# Mutations in a minibinder directed at a peptidylprolyl isomerase

The target is a peptidylprolyl isomerase from Agaricomycetes incertae sedis.

Target sequence: MGVTIESLANGDGKTFPRKGDTVTIHYVGTLLDGKKFDSSRDRNDPFKTVIGVGKVIKGWDEGVPQLSLGQKAILTATPDYAYGSRGFPPVIPPNSTLKFEVELLKIE

Starting binder sequence: EEEEQREFLEQMKELLEDLDTDDERAYRQYMSLMMRQPGSVREYFEEHEEEYEKLVRALKRVQRRRRRR

The predicted pose of the binder on its target:
């Protein structure tokens, strides 16, 4: 699987994002060695996006719909579900597996 | 599609202007473009090597500053 999910805190277990929904997410993104590359929490600025439609990496498009409202989880995305063999230097090295600690704050 | 290309170039211009004046904002703008339009970002910097080198220096400066916390 290109993305795996480790739950850290339960959501409501009932409300899941559907394709085309707008989700609001706090996230901390790290490389496998633990180096943080981005954090919405550090900015106090949750990220909004339309889910399931290719506006974010595939690891989010497939992983986030599996979370219920309020859930915290670690998504681990393989390179092909993230930024691939090219990465995005200097921030994301080539062939990077990425971890995202996400909290699903809102579904609209 | 032509509107998306125009918006991308405007956002890129803002990013490049911020590299010297507000590198924390430039980092966030880069992450935003990278998340939404990765192909366009790659194409742009393949053709603008001097700007890419400037970007890399700025982003590494931000990364070093954040590690000290």
């Amino acid at each position: 699987m290109g993305v795996t999910i480790e739950s850290l805190a339960n959501g409501d277990g009932k409300t899941f994002p559907r394709k085309g929904d707008t989700v609001t997410i706090h996230y901390v993104g790290t490389l496998l060695d633990g180096k943080k590359f981005d954090s919405s929490r550090d900015r106090n600025d949750p990220f909004k996006t339309v889910i399931g439609v290719g506006k974010v990496i595939k690891g989010w498009d497939e992983g986030v719909p599996q979370l219920s409202l309020g859930q915290k989880a670690i998504l681990t995305a393989t390179p092909d579900y993230a930024y691939g063999s090219r990465g995005f230097p200097p921030v994301i090295p080539p062939n990077s597996t990425l971890k995202f600690e996400v909290e699903l704050l809102k579904i609209e | 599609e032509e509107e998306e290309q125009r918006e991308f170039l405007e956002q890129m211009k803002e990013l490049l202007e911020d590299l010297d004046t507000d590198d924390e904002r430039a980092y966030r703008q880069y992450m935003s473009l990278m998340m939404r339009q990765p192909g366009s970002v790659r194409e742009y910097f393949e053709e603008h090597e001097e700007e890419y080198e400037k970007l890399v220096r700025a982003l590494k400066r931000v990364q070093r500053r954040r590690r000290r916390r």

All structures and effects described here are computed predictions, and none has been measured experimentally.

## Binder helices 2 and 3

Once R36H is made, the binder is predicted to grip the target about as tightly as the starting design does. Binder Arg36, in helix 2, only grazes target Lys55, whereas histidine rests against target Phe47 and hydrogen-bonds to the Lys48 backbone. These contacts bring no evident advantage, and the starting design remains the current lead.

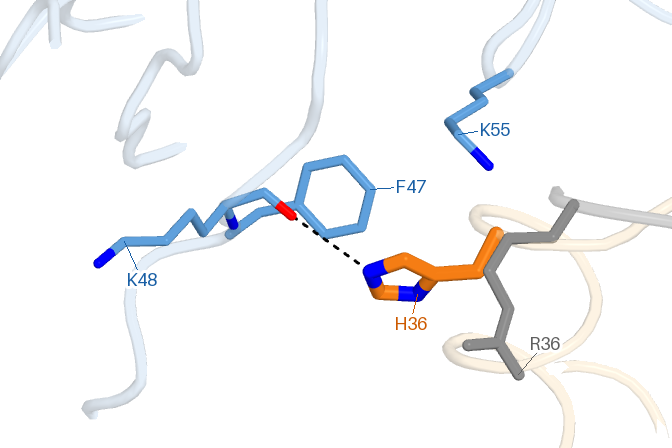
R36H is shown with target Phe47, Lys48 and Lys55, with the old side chain gray, the new one orange and target residues blue. These views use one predicted model apiece and draw its polar contacts as dashes; only those that persist from model to model count as bonds in the text.

If the binder undergoes M31R/R42L/Q63D, its complex is expected to form less readily. Binder Met31 lies against target Phe37, Asp38 and Val91, Arg42 hydrogen-bonds to the backbone of target Tyr83 and Gly87, and Gln63 in helix 4 is marginal. The mutant cannot be placed reliably and is dropped. Charge at a largely nonpolar site and the loss of arginine's hydrogen bonds could both contribute.

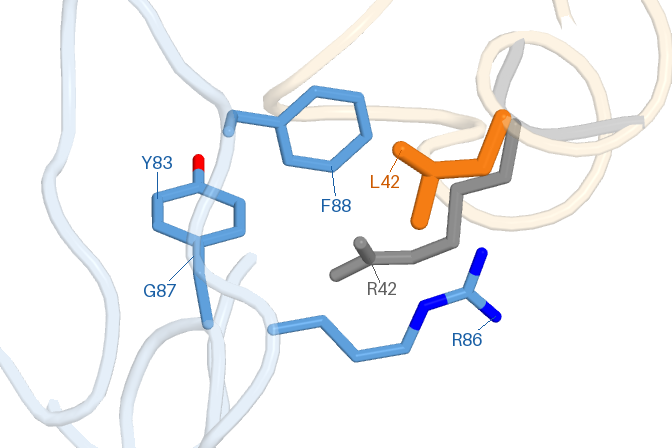
R42L is overlaid on the earlier pose, with target Tyr83, Arg86, Gly87 and Phe88.

P38E makes predicted binding stronger. Binder Pro38, in helix 3, meets only target Phe88, while the longer glutamate also reaches Tyr83. The wider aromatic contact may outweigh the hydrogen bond that binder Arg42 loses to the Tyr83 backbone. This mutant becomes the current lead.

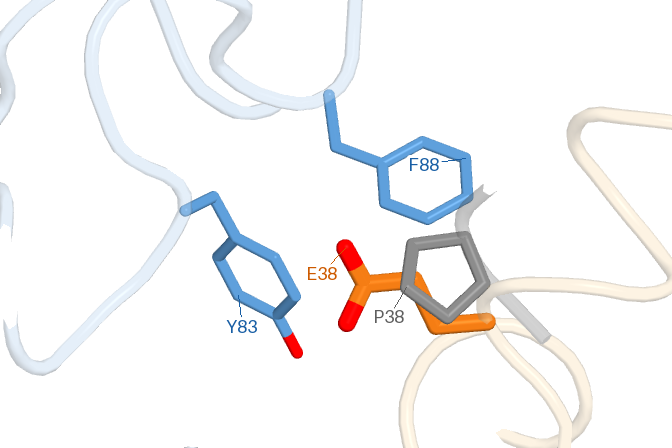
P38E is shown with target Tyr83 and Phe88.

## The face of helix 2 and its surroundings

Where M34R/E38S/R67I is made, modelled affinity falls sharply. Binder Met34 sits among target Tyr83, Phe88 and Ile92, a poor setting for a charge, and serine may be too short to keep Glu38's contacts. Removing binder Arg67, a loop residue near the like-charged target Lys35, does not rescue the combination. No dependable binding mode emerges, and the lead stands.

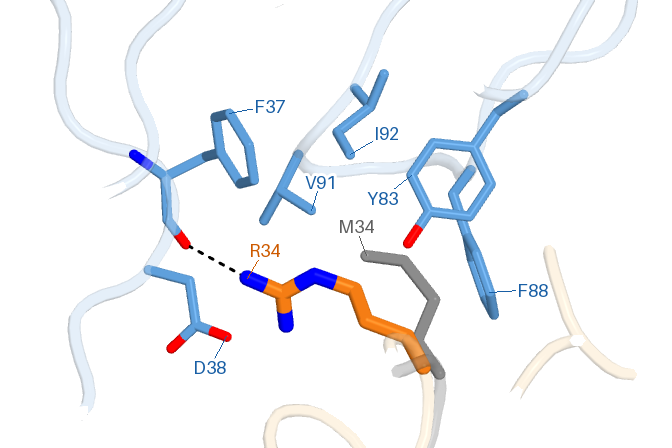
M34R is shown with target residues including Tyr83, Phe88 and Ile92.

If M31Y/M34F is introduced, binding is predicted to weaken greatly. Both binder methionines fit against the target's nonpolar surface, and rigid rings may be too bulky to take their places. The mutant's position on the target is uncertain, and it is discarded.

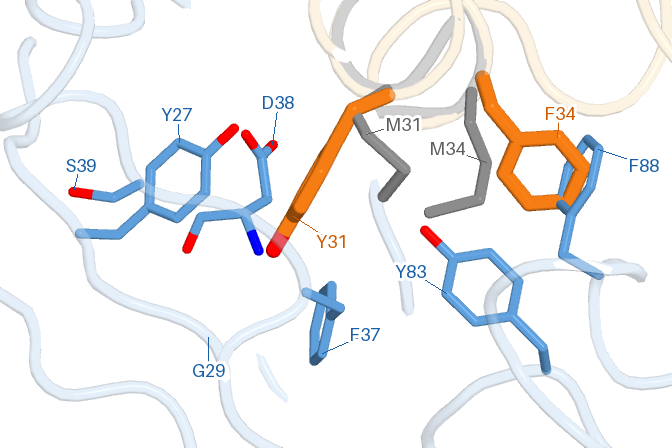
M31Y/M34F is overlaid on the earlier pose, with target residues including Phe37, Asp38, Tyr83 and Phe88.

The M31K/M34W variant is computed to lose much strength against the current lead. It brings a charge toward target Phe37 and Val91 and a still larger ring toward Tyr83 and Phe88. Either could disrupt the fit, and with no trustworthy complex to separate them, neither is retained.

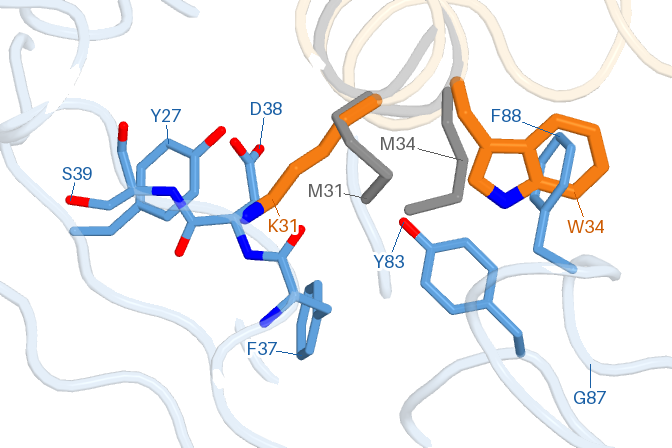
M31K/M34W is overlaid on the earlier pose, with target residues including Phe37, Asp38, Tyr83 and Phe88.

Once Y27E/R36H/V56L is made, the binder is expected to hold the target far more loosely. In the lead, binder Tyr27 hydrogen-bonds to the target Phe37 backbone and touches Val91, Arg36 meets target Phe47, and Val56 in helix 4 meets target Pro90. The mutant has no well-defined placement and is set aside. Because R36H was neutral earlier, suspicion falls on the other mutations, particularly glutamate, which cannot normally donate a hydrogen bond.

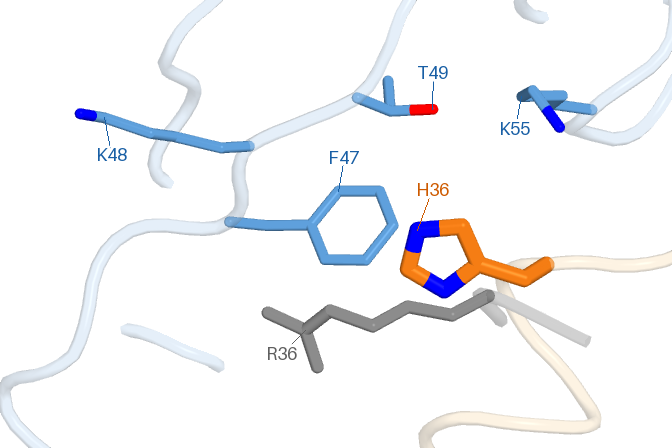
R36H is shown with target Phe47, Lys48, Thr49 and Lys55.

With M35T/R67M, the complex is predicted to form much less readily. Binder Met35 reaches into an aromatic pocket formed by the target's Tyr27, Phe47 and Trp60, which short, polar threonine would probably leave unfilled. The docking is unresolved, however, and the loop mutation may share the blame. The lead is unchanged.

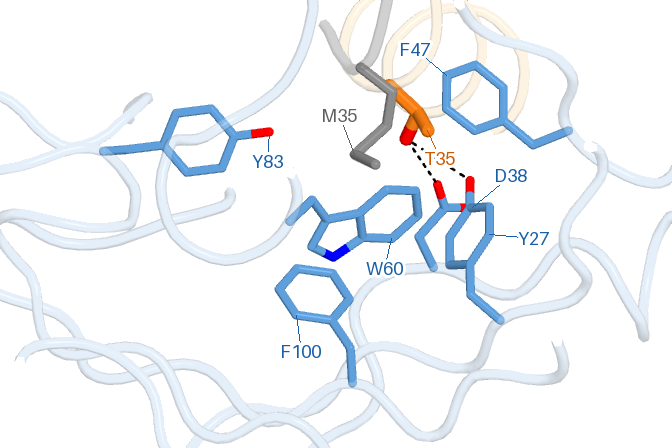
M35T is shown with target residues including Tyr27, Phe47 and Trp60.

Y30E makes modelled binding far weaker. Binder Tyr30 lies against target Phe88 and Val91 and hydrogen-bonds to the Pro89 backbone. Glutamate offers neither the ring nor the hydroxyl, which plausibly explains why this single mutation leaves no credible binding mode. Tyrosine is kept.

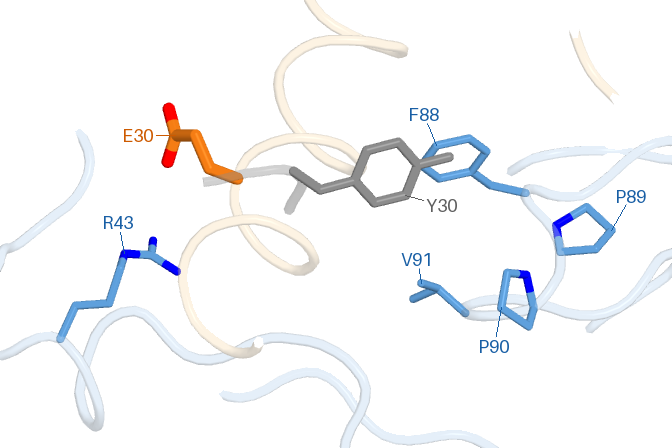
Y30E is shown with target residues including Phe88, Pro89 and Val91.

Where E4Y/M31F is made, predicted affinity drops steeply. Binder Glu4, in helix 1, merely brushes target Lys55, so a ring crowding the Met31 site beside target Phe37 and Val91 is the likelier cause. That remains an inference, since the mutant cannot be positioned with confidence. Both mutations are dropped.

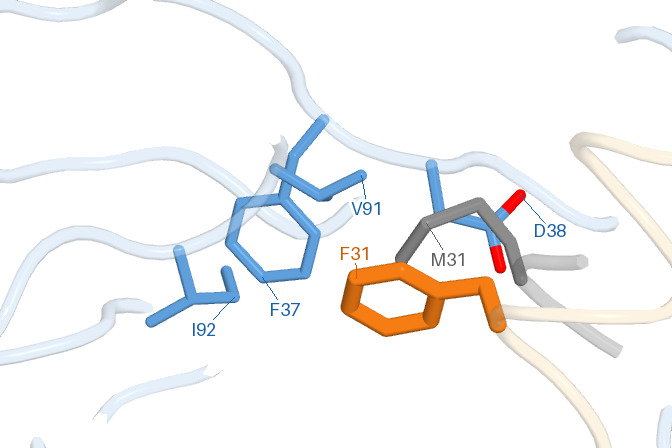
M31F is shown with target Phe37, Asp38, Val91 and Ile92.

If Q11K/M34I is introduced, binding is predicted to improve greatly. Binder position 11, in helix 1, has no stable target contact before or after. Binder Ile34 keeps methionine's contact with target Phe88, gives up its packing with Tyr83 and Ile92, and hydrogen-bonds to Tyr83 through its own backbone. A compact nonpolar side chain may let the helix seat better, although neither mutation is tested alone. The pair enters the current lead.

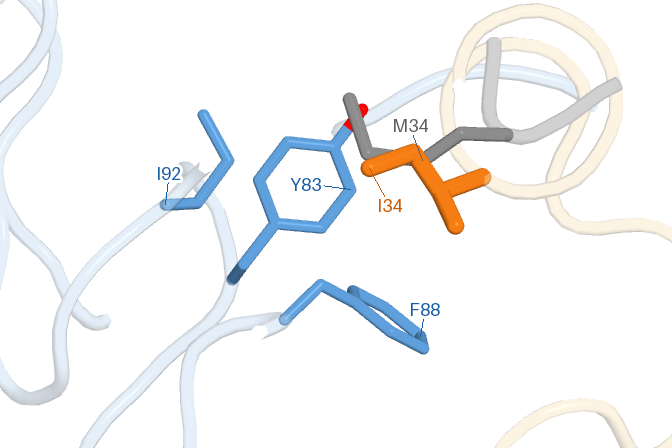
M34I is shown with target Tyr83, Phe88 and Ile92.

## Position 27, helix 4 and the interface rim

The Y27R variant loses much of the current lead's computed strength. Binder Tyr27 touches target Phe37 and Val91 and hydrogen-bonds to the Phe37 backbone. Arginine alone, in this background, yields no reliable complex and is not adopted.

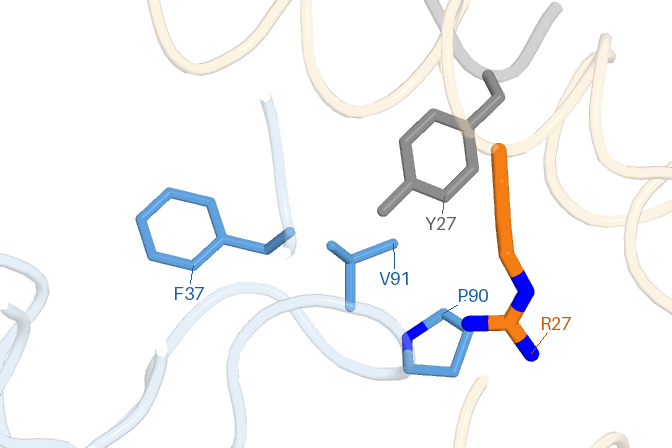
Y27R is shown with target Phe37, Pro90 and Val91.

Once Y27R/K60A/Q63E is made, the binder is predicted to grip the target more tightly than the current lead does. Here binder Arg27 keeps the Phe37 hydrogen bond and the Val91 contact. In helix 4, Ala60 largely withdraws from target Pro90, while Glu63 trades a hydrogen bond to that proline's backbone for contact with Pro90 and Val91. Binder Glu38 regains target Tyr83 and Phe88, although Ile34 and Gln37 lose hydrogen bonds and Met35 loses target Phe100.

Since Y27R alone is harmful, one or both helix 4 mutations evidently make it tolerable, perhaps by reducing positive charge near target Lys35. All three are carried forward.

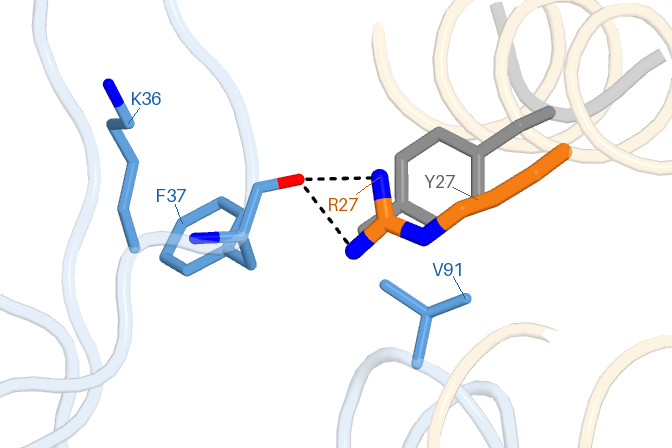
Y27R is shown with target Lys36, Phe37 and Val91.

If the binder undergoes E4D/Q37A/E46D, its complex is expected to form far less readily. Binder Asp4 gains a salt bridge to target Lys55, Asp46 in helix 3 keeps the one to target Arg86, and Ala37 in the loop makes only glancing contact. The binder also shifts, gaining some contacts while its Tyr30 loses target Pro89 and Val91 and its Glu38 loses Tyr83. Those losses may outweigh the gains, and the lead is retained.

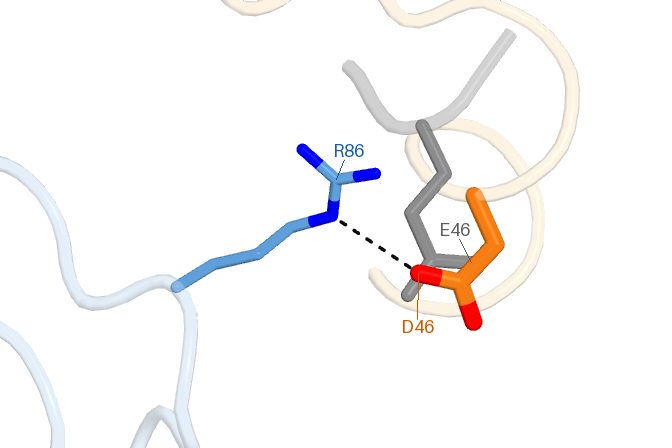
E46D is shown with target Arg86, with the old binder overlaid on the new pose.

E63K makes predicted binding much weaker. Binder Glu63 lies against target Pro90 and Val91, whereas lysine finds no lasting partner. Binder Ala60 moves onto Pro90, but Arg28 loses target Arg43. The lost contacts, and possibly repulsion from target Lys35, could explain the decline. Glutamate stays.

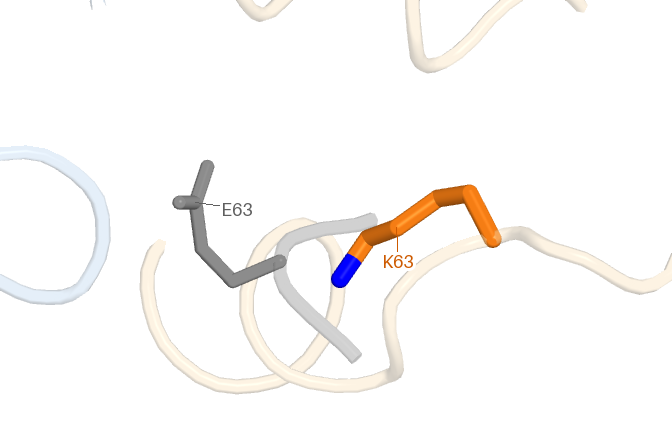
E63K is shown with the old binder overlaid on the new pose and no target residue close enough to draw.

Where R27L/E46W/E63M is made, modelled affinity falls heavily. Binder Leu27 loses the hydrogen bond to target Phe37 and scarcely reaches Val91, and Trp46 forfeits the salt bridge to target Arg86. Binder Met63 preserves contact with target Pro90 and Val91, and Ala60 gains Pro90. The missing polar interactions are plausible causes, but the mutations are not separated, and none is kept.

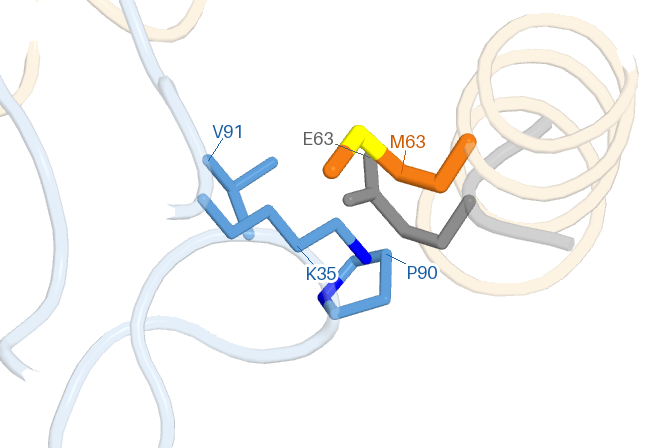
E63M is shown with target Lys35, Pro90 and Val91.

## The complete interface

The best design carries Q11K/Y27R/M34I/P38E/K60A/Q63E. It is predicted to bind far better than the starting design, through a confidently modelled interface.

Final binder sequence: EEEEQREFLEKMKELLEDLDTDDERARRQYMSLIMRQEGSVREYFEEHEEEYEKLVRALARVERRRRRR

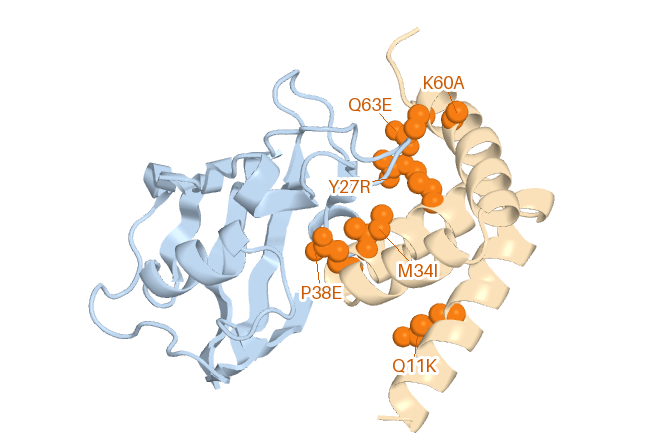
The final complex is shown with the target pale blue, the binder pale orange and side chains that differ from the start as orange spheres.

The predictions favor a closely fitted, largely nonpolar face on binder helix 2. Tyr30 covers target Phe88 and Val91, Met31 lies against target Phe37 and Val91, compact Ile34 meets target Tyr83 and Phe88, and Met35 enters the pocket of target Tyr27, Phe47 and Trp60. Every mutant with a ring or positive charge at binder position 31 or 34 fares worse, though always alongside other mutations. Glutamate at 30 is disfavored on its own.

Around this core, the predictions favor a hydrogen-bond donor at binder position 27 for the target Phe37 backbone, with arginine succeeding only alongside K60A/Q63E. In helix 3 they favor Glu38 against target Tyr83 and Phe88, and support keeping Arg42 for backbone hydrogen bonds and Glu46 opposite target Arg86. In helix 4 they favor glutamate at 63, beside target Pro90 and Val91, and argue against lysine there. Extra contacts at the rim offer no predicted benefit when they come with a displaced core.